The target is a bacterial KTSC domain-containing protein, possibly a single domain of a longer chain.

Target sequence: MEMHSVESSNLIAVGYDEERMVLRVEFKGGVTYDYFDVPLREYQGLMGAGSHGEYMNVHIRTSYRYQRL

Starting minibinder, 93 residues: MKLFYSKEEKKILVELFKIMREVAKENGAKKFEEVSPEKQAEAVKRLIEKYGLTAEEGMDYFEVRLIGIPFEDATPSEKETIRKVREIVKKYQ

In silico complex, binder last:
């Protein structure tokens, strides 16, 4: 999936695969995580948020299964 | 640390973000990460007192806010900060 850089204190890049419903997040420090069963509207919420890091940590980290790559 | 958080727990996370901004402002810092571990621990203590949390619970919220990933995957700088803040918070329990 294509990764897009974001301006954030903790995040480097975000990608989304709509068919698989997978959100991929690259964190500062070089680790990357996949989040599963993420609906499109949640990805849109993340990308439209005033703070990507806050949105990620409040809404996505707390609600979806994830796996380190 | 927990995988999933309830609506009420998410509200606690939002409150922690707010407290952290207040602590940064009180200390003349542009970013919370710039204040000393002692002042970062103050944010955790305020959260603990506000919601009647244990030190462990307060530190779990702090880790989710600060790094959002498992501790073992945090940067060395993030790990050091979390370790120092945990030590301070535990002394006050």
């Amino acid at each position: 999936m294509e990764m897009h850089s974001v301006e954030s204190s903790n995040l480097i890049a975000v990608g989304y695969d709509e068919e698989r419903m997978v959100l991929r997040v690259e964190f500062k420090g070089g680790v990357t995580y996949d989040y599963f069963d993420v609906p499109l509207r949640e990805y849109q919420g993340l990308m439209g948020a005033g703070s990507h890091g806050e949105y990620m940590n409040v809404h996505i980290r707390t609600s979806y299964r994830y796996q380190r790559l | 640390m927990k995988l999933f958080y309830s609506k009420e727990e998410k509200k606690i996370l939002v409150e922690l973000f707010k407290i952290m901004r207040e602590v940064a402002k009180e200390n003349g810092a542009k970013k919370f990460e710039e204040v000393s571990p002692e002042k970062q621990a103050e944010a955790v203590k305020r959260l603990i007192e506000k919601y009647g949390l244990t030190a462990e619970e307060g530190m779990d919220y702090f880790e989710v806010r600060l790094i959002g990933i498992p501790f073992e995957d945090a940067t060395p700088s993030e790990k050091e900060t979390i370790r120092k803040v945990r030590e301070i918070v535990k002394k006050y329990q």

The target's site spans a helix bearing Glu54, Asn57, Val58 and Arg61, a loop containing Thr62 and Ser63, and strands presenting Phe27, Tyr33, Tyr66 and Arg68. All structures and outcomes here are computed predictions, untested by experiment. Each mutant is built from and compared with the parent, the best design so far.

## Mutant 1

Would F17Y with D73E be a step backward for this binder?

Prediction: Yes, binding is expected to worsen. In the parent, Phe17 rests against target Glu54 and Val58, while binder Asp73 hydrogen-bonds to target Tyr33 and forms a salt bridge with target Arg68. The mutant cannot be placed reliably, and either mutation could be responsible.

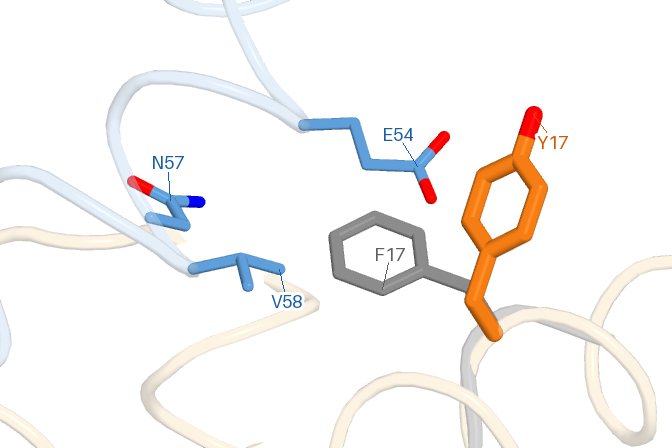
F17Y overlaid on the parent's pose, with the old side chain gray, the new one orange, and target Glu54, Asn57 and Val58 blue. Dashes in these pictures mark polar contacts in a single prediction; the description keeps to bonds found in a majority of the models.

## Mutant 2

How does K10S compare with the parent?

Prediction: It probably falls far short. Lys10, in the binder's first helix, lies against target Thr62 and hydrogen-bonds to target Ser63. No dependable complex emerges with serine, which may be too short to reach that loop.

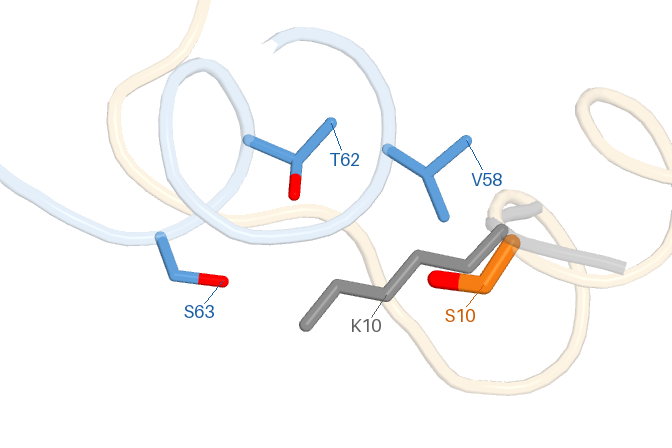
K10S overlaid on the parent's pose, beside target Val58, Thr62 and Ser63.

## Mutant 3

What does K10Y do to complex formation?

Prediction: It is strongly disfavoured, and the binder's placement is again uncertain. Tyrosine offers bulk and a hydroxyl, but its rigid ring may be unable to follow lysine's flexible path to target Thr62 and Ser63.

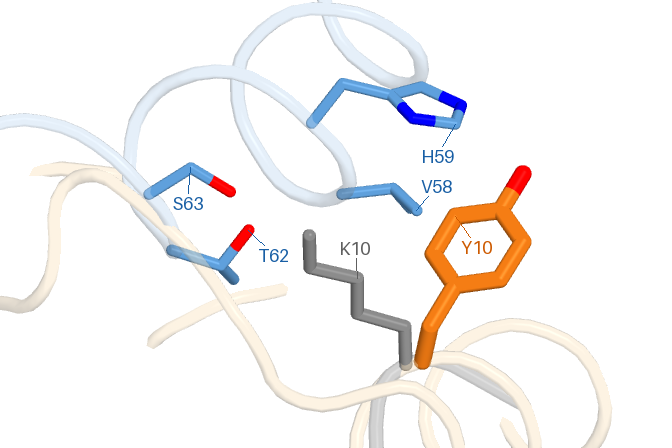
K10Y overlaid on the parent's pose, beside target Val58, His59, Thr62 and Ser63.

## Mutant 4

Would L3E with E78Q set the binder back?

Prediction: No, it is a step forward. Like leucine, binder Glu3 lies against target Tyr66 and makes a backbone hydrogen bond to target Arg61. In the binder's fourth helix, Glu78 has no stable partner, whereas Gln78 hydrogen-bonds to target Asn10. An amide can both donate and accept hydrogen bonds, which may help, although neither mutation is tested alone. Both are carried forward.

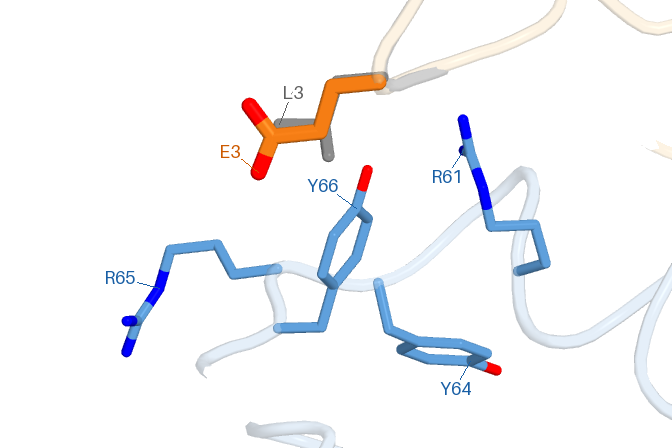
L3E beside target Arg61, Tyr64, Arg65 and Tyr66.

## Mutant 5

How does R21K with G68W fare against the parent?

Prediction: It probably does far worse. Binder Arg21 forms a salt bridge with target Glu54, and binder Gly68 makes a backbone hydrogen bond to target Arg61. The mutant has no trustworthy pose. Tryptophan may crowd the glycine's loop, or the shorter lysine may weaken the bridge.

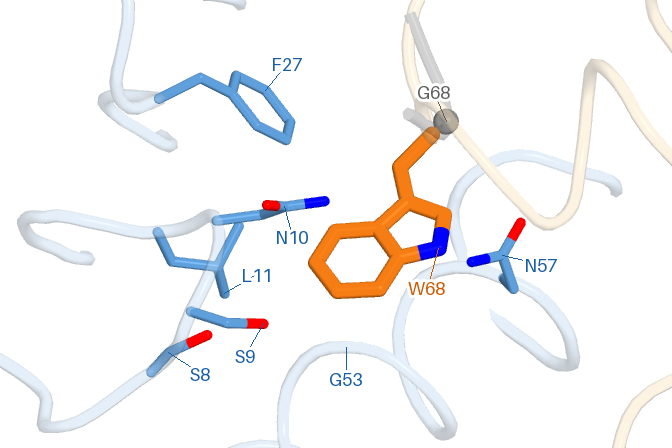
G68W near target Ser9, Asn10, Phe27 and Asn57.

## Mutant 6

How do R21K and D73G affect complex formation?

Prediction: It is heavily disfavoured, with no clear binding arrangement. Two salt bridges are at stake, binder Arg21 with target Glu54 and binder Asp73 with target Arg68. Lysine preserves the charge while glycine removes it, but their separate costs are unknown.

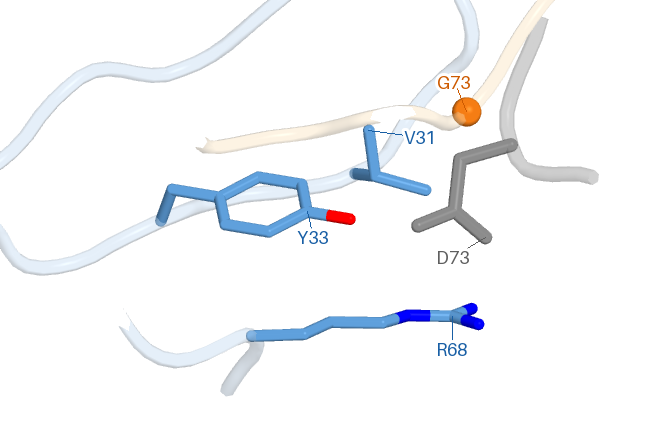
D73G overlaid on the parent's pose, beside target Val31, Tyr33 and Arg68.

## Mutant 7

Is I67S a step backward?

Prediction: Yes, modelled binding worsens. Ile67, in the binder's third helix, makes a backbone hydrogen bond to target Asn10. Serine only grazes target Asn10 and Phe27, although binder Phe17 gains contact with target Asn57. Isoleucine's bulk may help position the backbone.

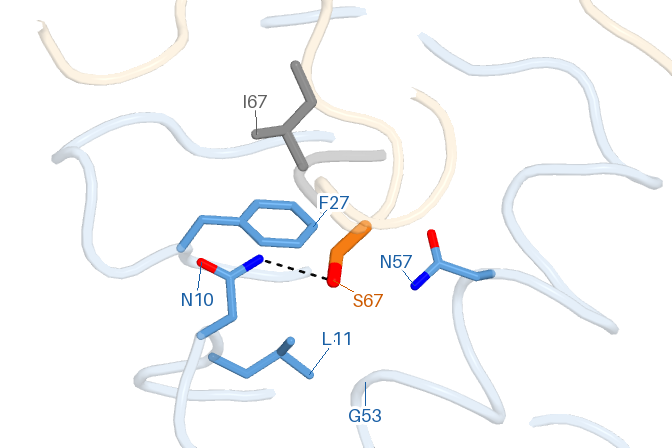
I67S near target Asn10, Phe27 and Asn57, with the parent overlaid on the mutant's pose.

## Mutant 8

How does K10N with V14R measure up to the parent?

Prediction: It probably underperforms by a wide margin. The pair replaces binder Lys10, which engages target Thr62 and Ser63, and puts a long, charged side chain where binder Val14 meets the target's nonpolar Val58. Either could explain why no convincing complex emerges.

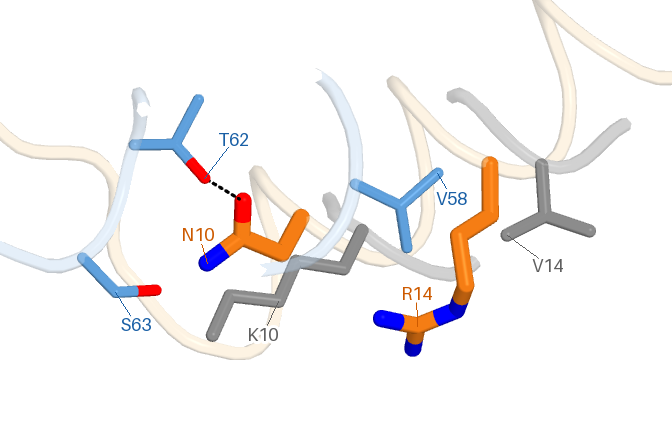
K10N and V14R beside target Val58, Thr62 and Ser63.

## Mutant 9

What happens to complex formation with F17N?

Prediction: It is favoured. Binder Asn17 gives up phenylalanine's contact with target Val58 but stays against target Glu54. Binder Arg65 gains packing and a salt bridge with that glutamate, and binder Glu33 gains a hydrogen bond to target Ser9. Replacing the ring with a polar side chain may better suit the charged surroundings. F17N is kept.

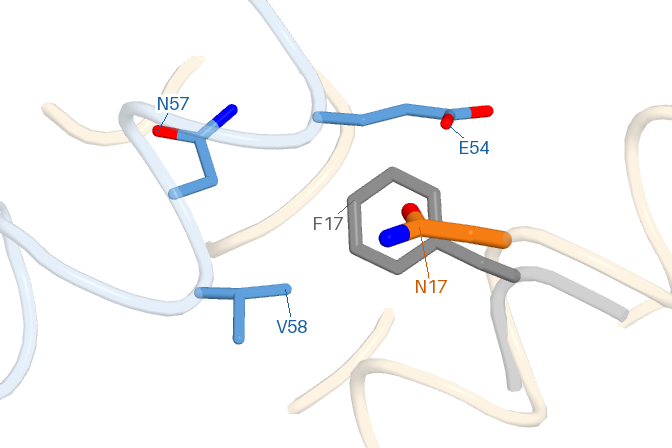
F17N beside target Glu54, Asn57 and Val58.

## Mutant 10

Would R65M cost the binder ground?

Prediction: No, it gains ground. Binder Met65 gives up the salt bridge to target Glu54, keeps the backbone hydrogen bond to target Asn57, and nestles against target Asn57 and Val58. A flexible, nonpolar chain plausibly suits that valine.

Binder Asn17 now hydrogen-bonds to target Glu54, and binder Val64 and Pro70 gain packing with target Asn57 and Tyr66, respectively. Binder Gly68 loses its backbone bond to target Arg61. R65M joins the parent.

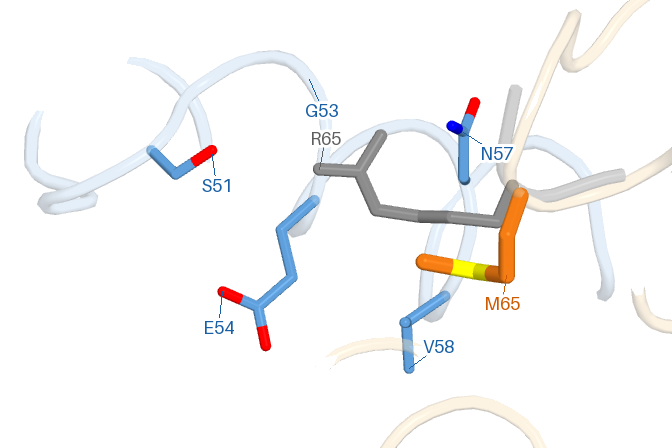
R65M beside target Glu54, Asn57 and Val58.

## Mutant 11

Where does K2E with N17K stand relative to the parent?

Prediction: It probably underperforms. Binder Lys17 still touches target Glu54 but lacks asparagine's hydrogen bond. Binder positions 2 and 3 lose their backbone bonds to target Arg61, and binder Glu3 and Lys10 lose packing with target Tyr66 and Thr62, respectively. New contacts from binder Leu13 to target Val58 and binder Gly68 to target Arg61 apparently cannot offset the loosened N-terminus.

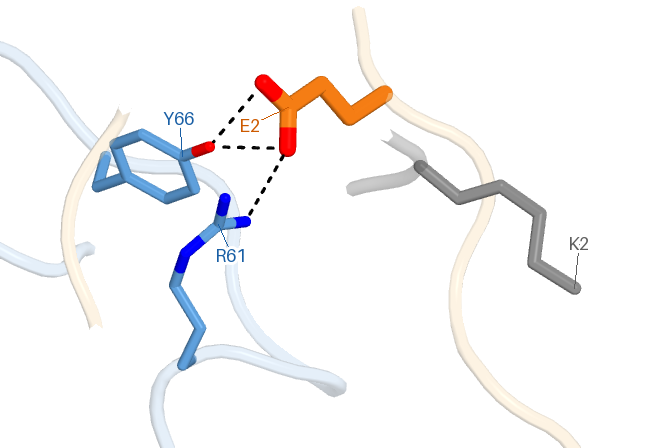
K2E near target Arg61 and Tyr66, with the parent overlaid on the mutant's pose.

## Mutant 12

How does V64L influence complex formation?

Prediction: It is essentially unaffected. Binder Leu64 touches target Asn57 and Arg61 but lacks valine's backbone bond to the former, and binder Pro70 loses contact with target Tyr66. Gains and losses seem to cancel, and the parent keeps valine.

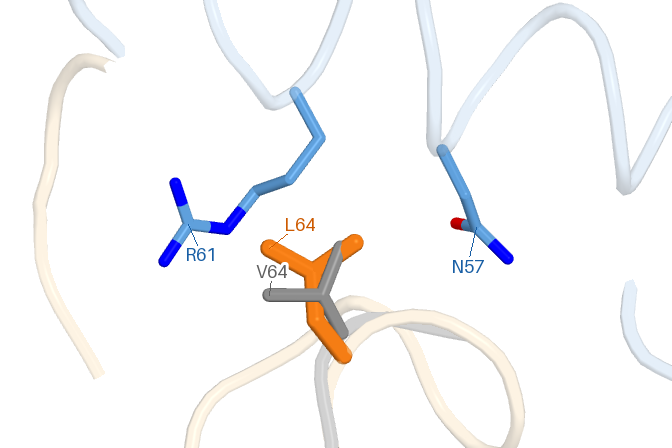
V64L beside target Asn57 and Arg61.

## Mutant 13

Would F4Y with Y5L be a setback?

Prediction: Yes, computed binding worsens sharply. Both binder residues keep their contacts, position 4 with target Ser63, Tyr64 and Arg65, and position 5 with target Thr62. However, binder Lys2 and Glu3 lose their backbone bonds to target Arg61, and binder Lys10 no longer rests on target Thr62. One or both mutations may shift how the N-terminal segment sits.

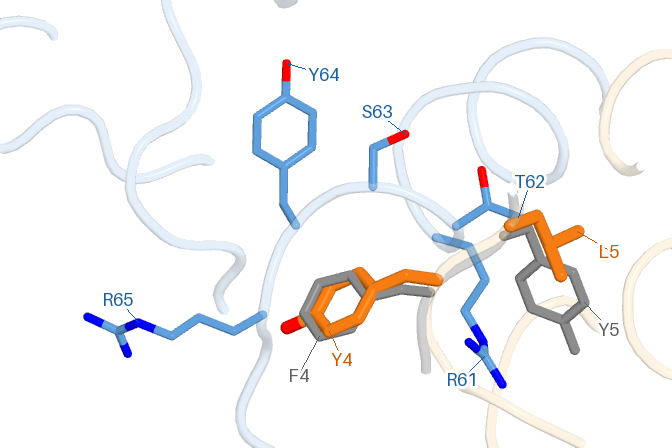
F4Y and Y5L along target Arg61 through Arg65.

## Mutant 14

How does D73L perform beside the parent?

Prediction: It probably performs far worse, and its pose is unresolved. Leucine is branched like aspartate but can supply neither the hydrogen bond to target Tyr33 nor the salt bridge to target Arg68. This lone mutation suggests that the binder loop depends on those polar contacts.

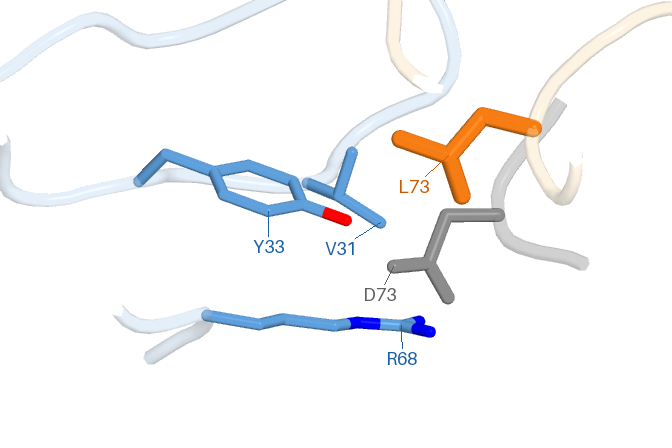
D73L beside target Val31, Tyr33 and Arg68.

## Mutant 15

What does N17K alone do to complex formation?

Prediction: It leaves it about the same. Binder Lys17 touches target Glu54 without asparagine's hydrogen bond, and binder Val64 gains contact with target Arg61. The parent keeps asparagine. Since lysine is tolerated, K2E is the likelier cause of the decline in mutant 11.

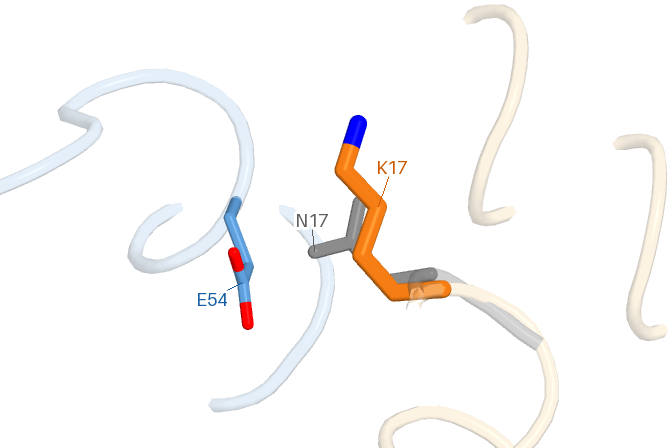
N17K beside target Glu54.

## Mutant 16

Is Y5F with I67A a move backward?

Prediction: Yes, binding is predicted to weaken. Binder Phe5 retains packing and a backbone-to-backbone hydrogen bond with target Thr62, and binder Ala67 retains the backbone bond to target Asn10. The contacts do not explain the decline.

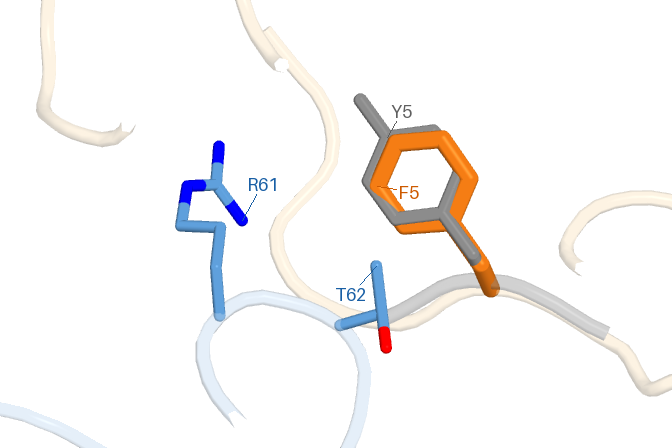
Y5F beside target Arg61 and Thr62.

## Mutant 17

How does L13M with D73P compare with the parent?

Prediction: It probably trails far behind, with no reliable pose. Binder Leu13 only brushes target Asn57, Val58 and Thr62. Proline removes the carboxylate facing target Tyr33 and Arg68 and constrains the binder's loop. That fits the D73L result, though methionine may contribute.

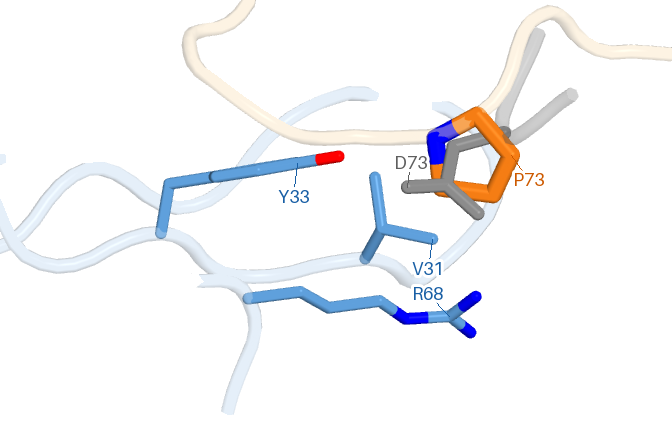
D73P overlaid on the parent's pose, beside target Val31, Tyr33 and Arg68.

## The design and its interface

The best design is mutant 10, which carries L3E, F17N, R65M and E78Q. It is predicted to be far better than the start, with a confidently modelled interface.

Final sequence: MKEFYSKEEKKILVELNKIMREVAKENGAKKFEEVSPEKQAEAVKRLIEKYGLTAEEGMDYFEVMLIGIPFEDATPSQKETIRKVREIVKKYQ

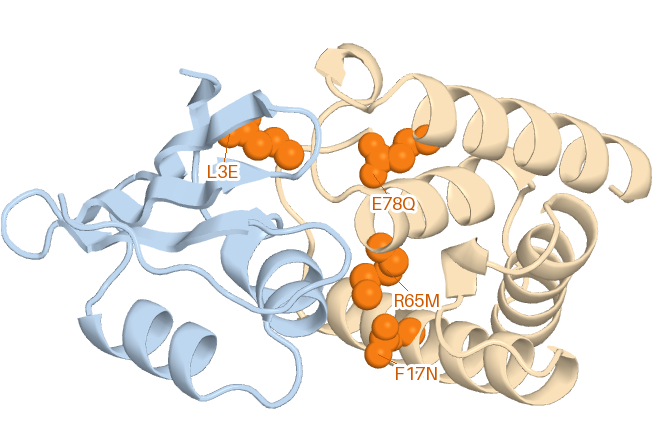
The whole final complex, with the target pale blue, the binder pale orange, and side chains that differ from the start as orange spheres.

Along the target's Arg61 to Tyr66 stretch, the predictions favour backbone hydrogen bonds from binder Lys2, Glu3 and Tyr5, with aromatic packing from binder Phe4 and Tyr5. A long, flexible lysine at binder position 10 reaches target Thr62 and Ser63.

Against the target helix, they favour a polar, nonaromatic residue at binder position 17, either asparagine or lysine, and nonpolar methionine at binder position 65 beside target Val58. Binder Arg21 supplies a salt bridge to target Glu54, though its value is never tested alone.

On the target strands, binder Ile69 and Pro70 cover aromatic side chains, and the predictions favour aspartate at binder position 73 for target Tyr33 and Arg68. Nearby, target Asn10 hydrogen-bonds with binder Gln78 and the backbone of binder Ile67.

The clearest binder changes to avoid are replacing Lys10, removing the charge of Asp73 and shrinking Ile67 to serine. With less certainty about individual mutations, the predictions also argue against K2E, F4Y with Y5L, and R21K with G68W.